Q: This site mixes hydrophobic strand residues with charged and amide-bearing loops, so a binder has to cover greasy side chains while accommodating their polar neighbours. The target is a T9SS type A sorting domain-containing protein from an unclassified Chryseobacterium, possibly just one domain of it.

Target sequence: MLSTKENNISHQIKIYPNPVNDIIFIKNGEDIKSFQIVDATGRIVLKETLEKNFINIQQLVSGQYILQIIKSNGTETFKFIKK

Starting antibody Fv: VH: DVQLQESGPSLVKPSQTLSLTCSVTGDSISYGSWSWIRKFPGNRLEYMGYVGYDGKAYYNPSLKSRISITRDTSKNQYYLDLNSVTTEDTATYYCANVNKGYWGQGTLVTVSA VL: DIVLTQSPATLSVTPGNSVSLSCRASQSVLLMLHWYQQKSHESPRLLIKAADDRMSGIPSRFSGSGSGTDFTLSINSVETEDFGMYFCQQSRSLPYTFGGGTKLEIK

A model of the two together, with the target as the first chain:
Amino acid sequence: MLSTKENNISHQIKIYPNPVNDIIFIKNGEDIKSFQIVDATGRIVLKETLEKNFINIQQLVSGQYILQIIKSNGTETFKFIKK
Amino acid sequence: DVQLQESGPSLVKPSQTLSLTCSVTGDSISYGSWSWIRKFPGNRLEYMGYVGYDGKAYYNPSLKSRISITRDTSKNQYYLDLNSVTTEDTATYYCANVNKGYWGQGTLVTVSA
Amino acid sequence: DIVLTQSPATLSVTPGNSVSLSCRASQSVLLMLHWYQQKSHESPRLLIKAADDRMSGIPSRFSGSGSGTDFTLSINSVETEDFGMYFCQQSRSLPYTFGGGTKLEIK
Repeated sequence: MLSTKENNISHQIKIYPNPVNDIIFIKNGEDIKSFQIVDATGRIVLKETLEKNFINIQQLVSGQYILQIIKSNGTETFKFIKK
Repeated sequence: DVQLQESGPSLVKPSQTLSLTCSVTGDSISYGSWSWIRKFPGNRLEYMGYVGYDGKAYYNPSLKSRISITRDTSKNQYYLDLNSVTTEDTATYYCANVNKGYWGQGTLVTVSA
Repeated sequence: DIVLTQSPATLSVTPGNSVSLSCRASQSVLLMLHWYQQKSHESPRLLIKAADDRMSGIPSRFSGSGSGTDFTLSINSVETEDFGMYFCQQSRSLPYTFGGGTKLEIK
């Protein structure tokens, strides 16, 4: 079929906003099972199933984080800044 | 299987401190938020606060400086202290992780002279 | 604080009939509105998370709908085990708040 570049852009999971205050919104997240968030020290700070296309991060302190999204066929990783 | 279990006294005198323990099995309190919630006579529920992954707590402003929520990750337990109680603090107290839908069975605490 | 107003306060129903329970928020909670069931002498049981996401093990006769400020819990063909208290809870803003509850009782 088509090149991976064209289809990856159209169907990639995206998170916004970044930087983010309290809620991370997820675009194209229909196949997500769960997620975890890791802080700059490598500590898992959140680990939950995902029911809707948003994540409440109100409890996180300001800083840099890694969001790992777990799908049925793999994982995707995103960096974000909590304000 | 995740279980939360409240423990502590069922009767506390006015002006004393109400102290409760939540013991958690099947999940780690080292991540997420772990809450205390109470249900007054008449079915009104009040969110009291939580202790977070970093050991810092959030407190409902309605409880002002009377409340303390702490944890001990080595025991996988977290705690509620409510100071200067009155009869209006009589309620069933629950430990909970509301984001995951985990609730303890609840413990009735009566504040009475 | 976000106030959640549940109506009616009491709902009498004959088993087999369907009902709808209302929860209105004083300001938008987006989809961050959750429904609990609480029977006598039991802890609250999460039925619906995030407006319409039914929890594992919850019968399909329970469904949720709504967004923003107006939310509904629907129970199709009420069974005798469904009687008890129902609460909504918002997680948009701290402190999280609960509605005053709807008592579902046998007619």

How should I read the results?

A: The structures are computed, and every effect on binding comes from a model's assessment of the interface, not from measurement. Binder residues are marked HC (heavy chain) or LC (light chain); unmarked residues are the target's. Numbering runs sequentially along each chain. Each variant is built on, and compared with, the best design so far.

Q: What does HC Y53N + LC L94Y do?

A: It gives a large predicted loss. HC Tyr53, in CDR-H2, lies against Arg43, Val45 and Leu60 and hydrogen-bonds to Tyr65 and the Val61 backbone, while LC Leu94, in CDR-L3, touches Gln58. The variant has no reliable placement. Asparagine probably cannot span the same patch, although both replacements could contribute.

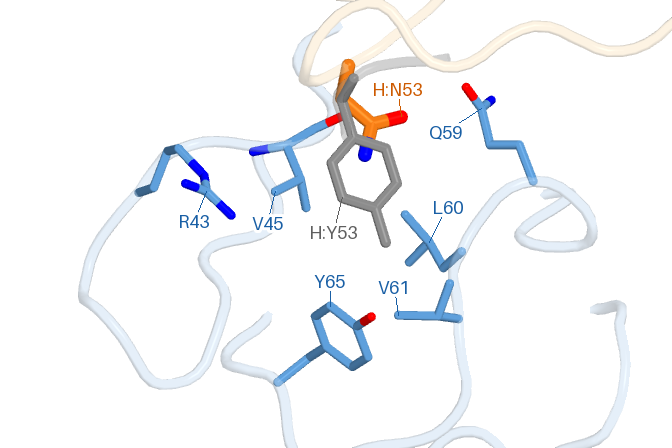
HC Y53N near Val45, Leu60, Val61 and Tyr65, with the old side chain gray, the new one orange and target residues blue. These views use one predicted model apiece and draw its polar contacts as dashes; the text goes by what most predictions agree on, which may be fewer bonds.

Q: And LC L30M, in CDR-L1?

A: Predicted binding is about the same. Leucine only grazes Ile23 and Phe25, whereas the longer methionine settles against both. HC Tyr50 loses contact with Gln59, which may offset that. The starting design stays.

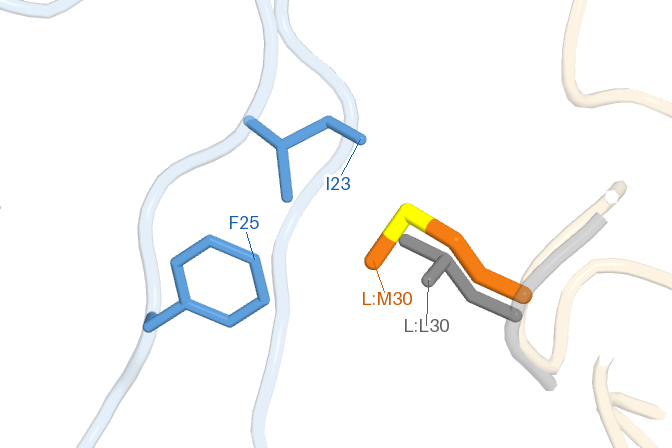
LC L30M beside Ile23 and Phe25.

Q: What about LC L94Y alone?

A: It performs comparably in silico and is not adopted. Tyrosine rests on Gln58 as leucine does. HC Lys100 gains contact with Glu48, and LC Asp53 loses contact with Glu51. This points to HC Y53N as the likelier cause of the earlier loss.

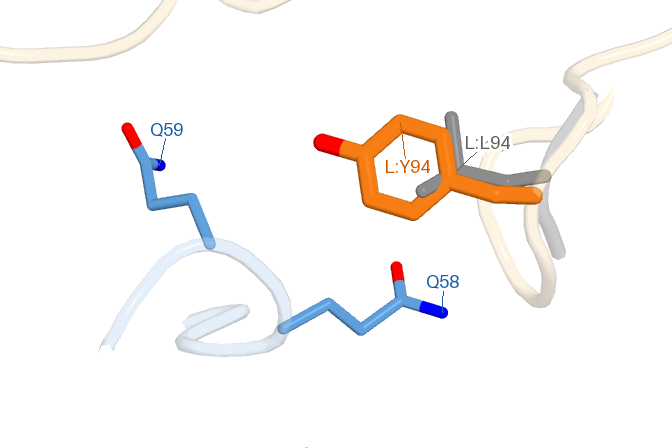
LC L94Y near Gln58 and Gln59.

Q: How does LC L94T + Y96N fare?

A: It underperforms badly in silico. LC Leu94 contacts Gln58 and LC Tyr96 only brushes Asn56 and Gln58, yet shrinking both leaves no dependable binding arrangement. Their bulk may help shape CDR-L3.

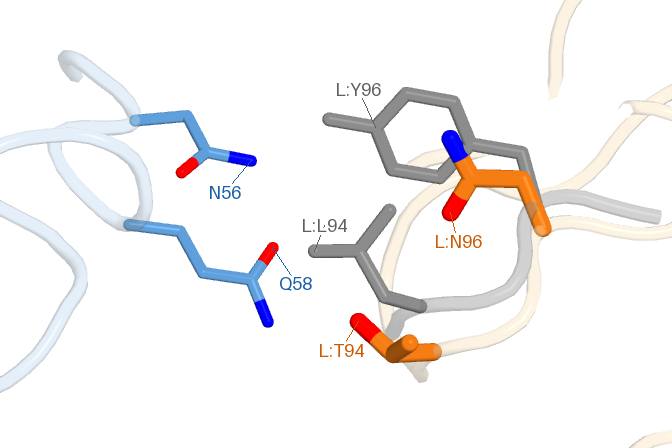
LC L94T + Y96N near Asn56 and Gln58, laid onto the earlier design's pose.

Q: And HC S33Y + LC S91I?

A: There is no clear predicted change, so neither is kept. HC Ser33, in CDR-H1, hydrogen-bonds to Gln59; tyrosine instead lies against Leu46 and Gln59 and bonds to the Gln59 and Leu60 backbone. LC Ile91 preserves serine's backbone bond to Asn56. HC Tyr53 loses its bond to Val61, so gains and losses may cancel.

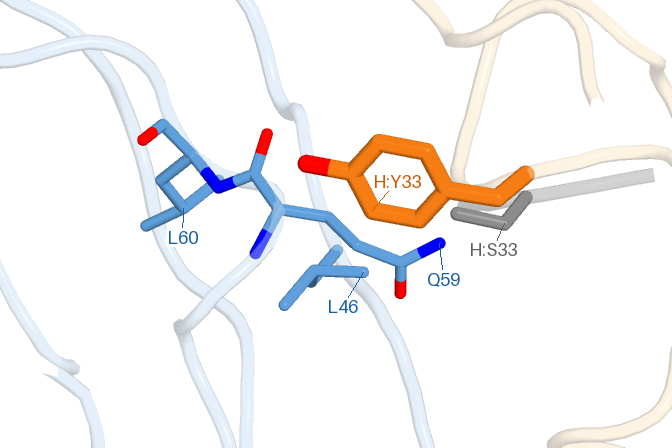
HC S33Y with Leu46, Gln59 and Leu60.

Q: What happens with LC D53V, in CDR-L2?

A: It is predicted to bind far more tightly and becomes the best design so far. Aspartate puts a negative charge beside Glu51. Valine is neutral and sits against Glu51 and Lys52, while LC Ala50 gains contact with Phe54. Relief of charge repulsion is the likely reason.

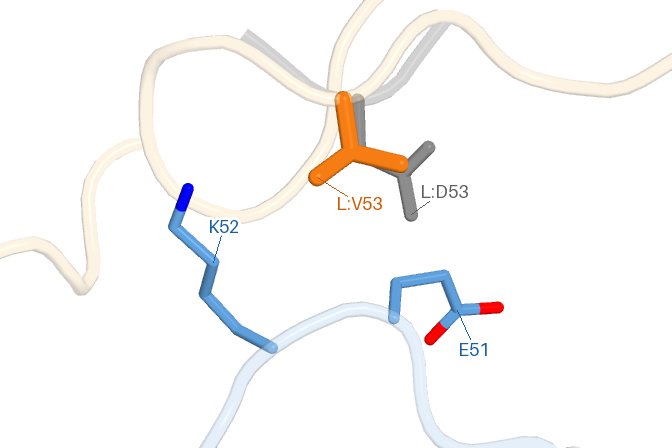
LC D53V beside Glu51 and Lys52.

Q: What about HC S33N?

A: It is predicted to diminish binding. Serine hydrogen-bonds to Gln59 through both its backbone and its side chain, whereas asparagine merely touches it. Polarity alone seems insufficient without suitable geometry.

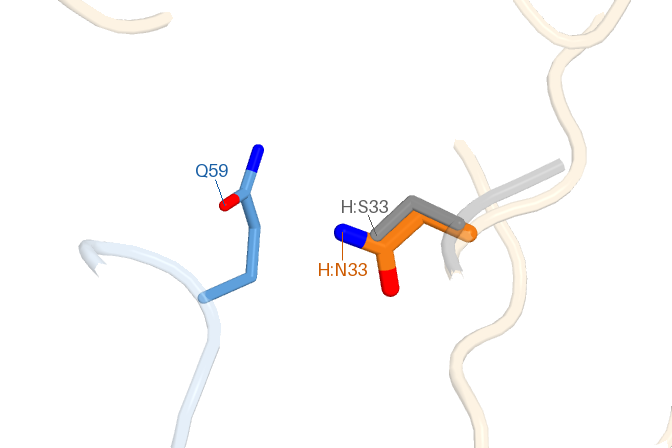
HC S33N beside Gln59.

Q: And HC Y53V + LC S91R?

A: The pair underperforms in silico. Valine retains the Val45 contact but gives up tyrosine's reach to Arg43, Leu60 and the Val61 backbone. LC Arg91 keeps the backbone bond to Asn56, and HC Asp54 gains a salt bridge with Arg43. Losing the ring is a plausible cause, though it is not isolated.

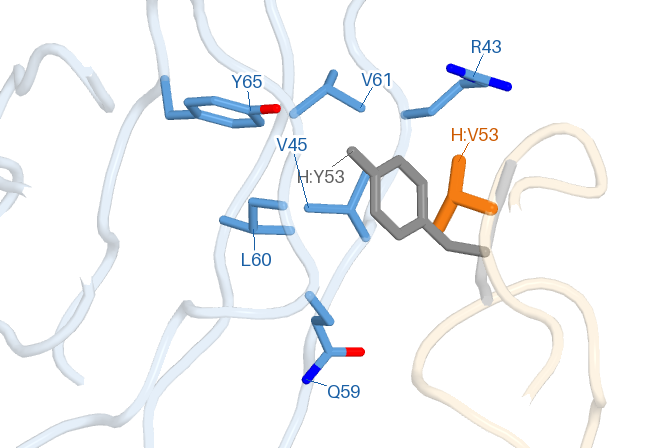
HC Y53V near Arg43, Val45, Leu60 and Val61.

Q: What does LC S93L do?

A: Predicted binding hardly moves, and serine stays. Either side chain only skims Gln58, so this CDR-L3 position appears peripheral.

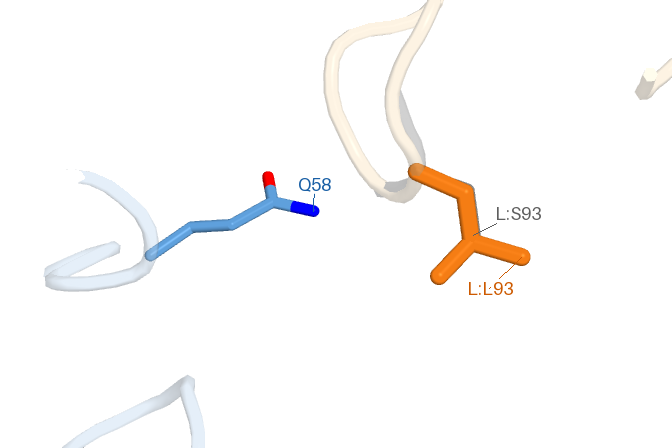
LC S93L near Gln58.

Q: How about HC D54A + LC L30M?

A: This is a predicted gain, and both replacements carry forward. HC Asp54, in CDR-H2, grazes Arg43 and Val61; alanine makes no lasting contact. LC Met30 adds Ile23 to leucine's contact with Phe25, and LC Met32 now meets Asn56. Fuller hydrophobic coverage may help, but LC L30M alone was neutral earlier, so the credit cannot be assigned.

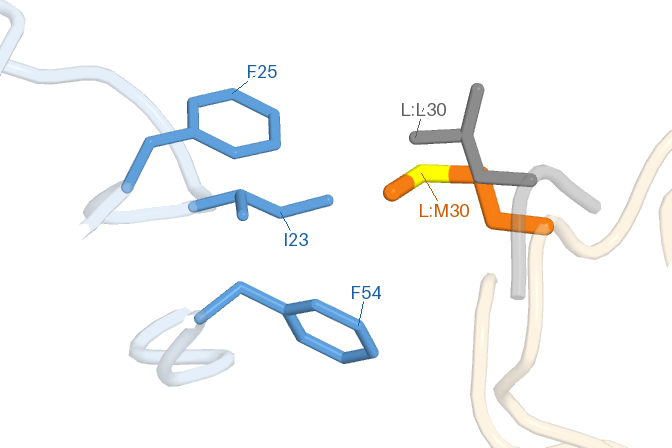
LC L30M with Ile23, Phe25 and Phe54.

Q: And LC R92E, in CDR-L3?

A: It is predicted to bind far more weakly. Arginine leans on Ile23, and with glutamate no convincing complex emerges. Shortening the side chain or reversing its charge could be responsible.

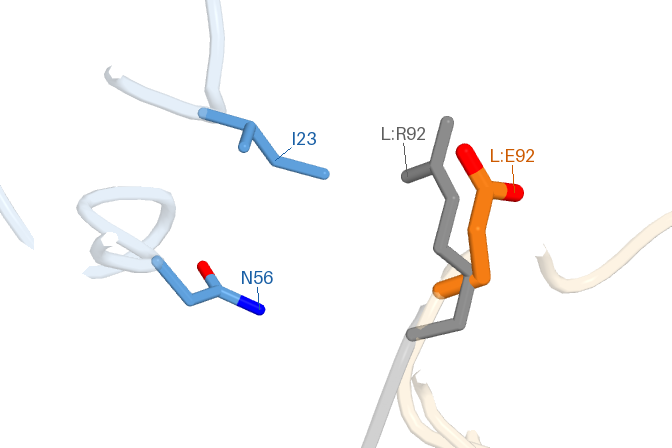
LC R92E near Ile23 and Asn56.

Q: What does LC L94Y do in the current design?

A: It outperforms the best design so far in silico and is kept. Tyrosine still rests on Gln58, though without leucine's backbone bond to it. HC Lys56 gains a bond to the Gln59 backbone, and HC Lys100 meets Glu48. Since this replacement was neutral earlier, its value seems to depend on the surrounding residues.

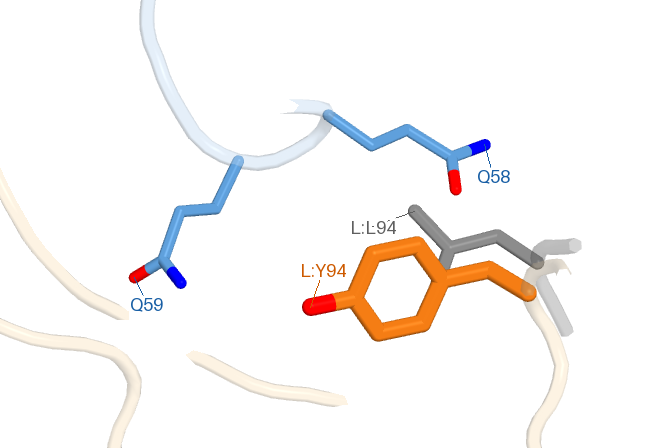
LC L94Y beside Gln58 and Gln59.

Q: What about LC R92F + Y94L?

A: A large predicted loss follows. LC Phe92 still covers Ile23, but its backbone bond goes to Gln58 instead of Asn56, and LC Leu94 still touches Gln58. HC Lys56 loses Gln59, and HC Lys100 loses Lys47 and Glu48. Undoing the tyrosine probably accounts for part of this.

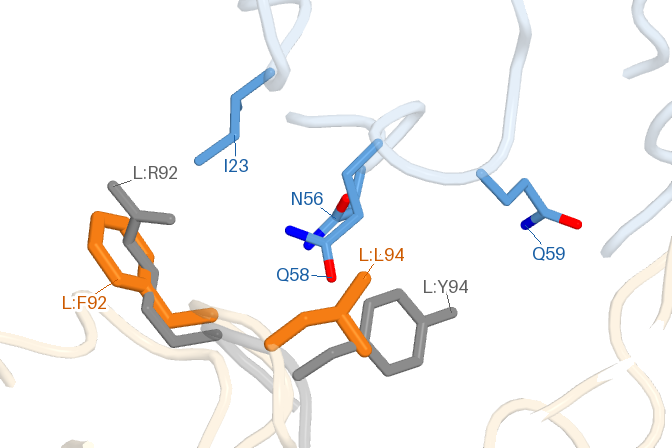
LC R92F + Y94L with Ile23, Asn56, Gln58 and Gln59.

Q: And LC M32G, in CDR-L1?

A: It is predicted to diminish binding sharply. Methionine fits against Ile23, Phe54 and Asn56, and with glycine the antibody finds no trustworthy placement. Removing the side chain presumably leaves a gap over this largely hydrophobic patch and loosens the loop.

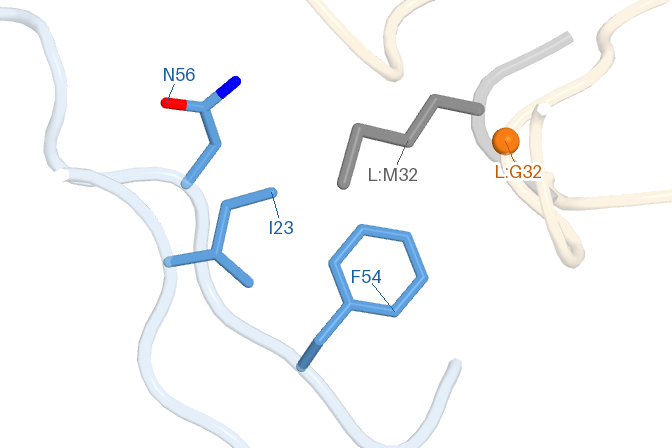
LC M32G with Ile23, Phe54 and Asn56.

Q: How does LC L31F + Y94R fare?

A: It is predicted to bind more weakly. LC Phe31 touches Lys52 and Phe54 just as leucine does, and LC Arg94 stays on Gln58. The contacts of HC Lys56 with Gln59 and HC Lys100 with Glu48 disappear, again suggesting indirect effects, though neither replacement is isolated.

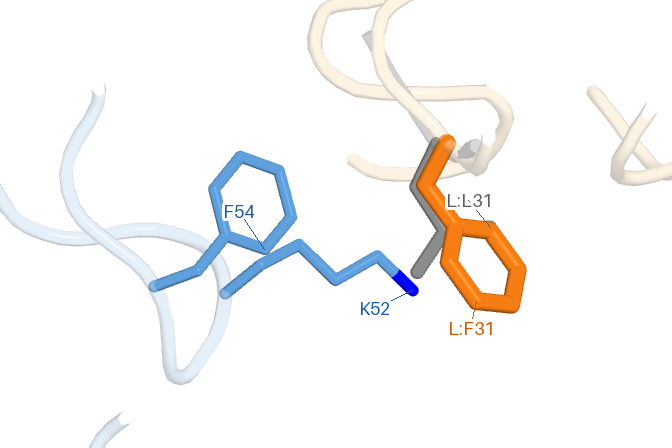
LC L31F beside Lys52 and Phe54.

Q: And LC Y94F?

A: It underperforms by a wide margin in silico. Without the hydroxyl, the ring scarcely reaches Gln58. LC Tyr96 gains a bond to Gln58, but HC Lys56 loses Gln59, and HC Lys100 loses Lys47 and Glu48. The hydroxyl has no evident bond to the target, so the contacts do not fully explain its importance.

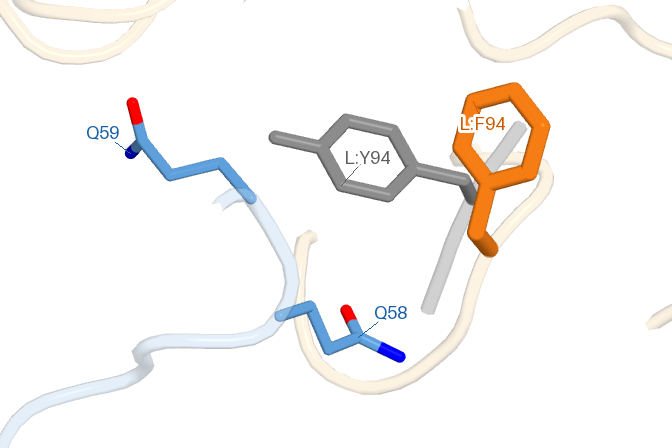
LC Y94F near Gln58 and Gln59.

Q: What happens with HC Y31I + K56N?

A: The pair is predicted to boost binding and carries forward. In CDR-H1, tyrosine's contacts with Ile44, Val45 and Lys47 give way to isoleucine's with Ile44 and Leu46. In CDR-H2, asparagine keeps the Val61 contact but drops lysine's bonds to the backbone of Gln58, Gln59 and Leu60. HC Tyr53 leaves Asp39 and regains Leu60, Val61 and Tyr65. That reseating may explain the gain, with either replacement contributing.

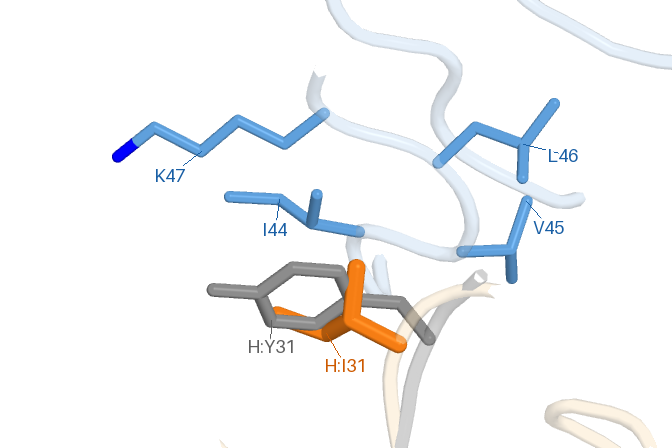
HC Y31I with Ile44, Val45, Leu46 and Lys47.

Q: And HC N99L + LC K49M?

A: The result is a large predicted loss. HC Asn99, in CDR-H3, only brushes Glu48 and Gln59, while framework LC Lys49 forms a salt bridge with Glu51. The variant cannot be placed with confidence. Losing that charge pair is a reasonable suspect, but leucine could also disturb CDR-H3.

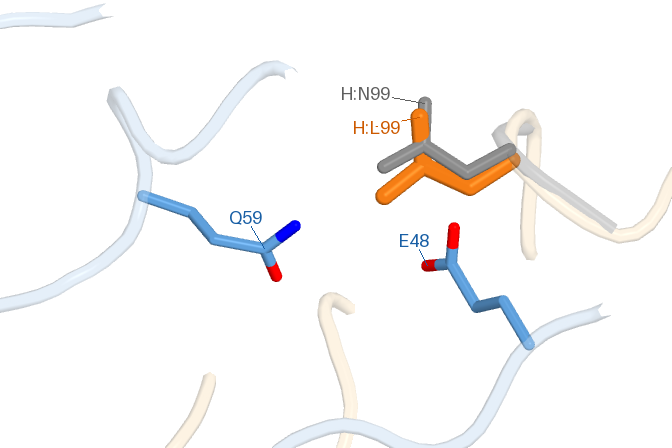
HC N99L near Glu48 and Gln59, laid onto the earlier design's pose.

Q: Which design is best overall?

A: The one carrying HC Y31I + D54A + K56N and LC L30M + D53V + L94Y. Its interface is modelled with confidence, and it far outperforms the starting design in silico.

Final sequence: VH: DVQLQESGPSLVKPSQTLSLTCSVTGDSISIGSWSWIRKFPGNRLEYMGYVGYAGNAYYNPSLKSRISITRDTSKNQYYLDLNSVTTEDTATYYCANVNKGYWGQGTLVTVSA VL: DIVLTQSPATLSVTPGNSVSLSCRASQSVMLMLHWYQQKSHESPRLLIKAADVRMSGIPSRFSGSGSGTDFTLSINSVETEDFGMYFCQQSRSYPYTFGGGTKLEIK

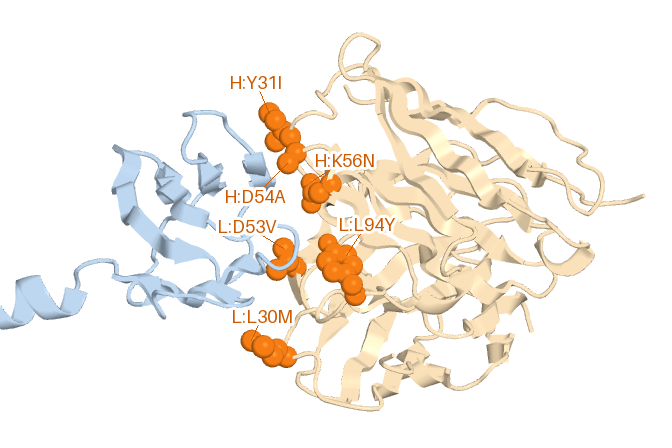
The final complex, with the target pale blue, the binder pale orange and side chains that differ from the start as orange spheres.

Q: What does this target want from a binder?

A: The predictions favor flexible hydrophobic side chains over Ile23, Phe25 and Phe54, especially LC Met32, flanked by LC Met30 and Leu31, with LC Arg92 alongside. They also favor matched charges: LC Lys49 facing Glu51, LC Asp52 facing Lys52, and a neutral LC Val53 beside them.

On the heavy chain, they favor HC Tyr53, whose ring and hydroxyl together serve Val45, Leu60, Val61 and Tyr65, and a hydrogen-bonding partner for Gln59, such as HC Ser33. HC Ile31 and Asn56 are supported as a pair, and backbone bonds to Val45, Lys47 and Asn56 complete the interface. Once the other positions suit it, LC Tyr94 is preferred against Gln58.

The predictions argue against an acid beside Glu51 or at LC position 92, against shrinking LC Met32 or HC Tyr53, and against stripping the hydroxyl from LC Tyr94.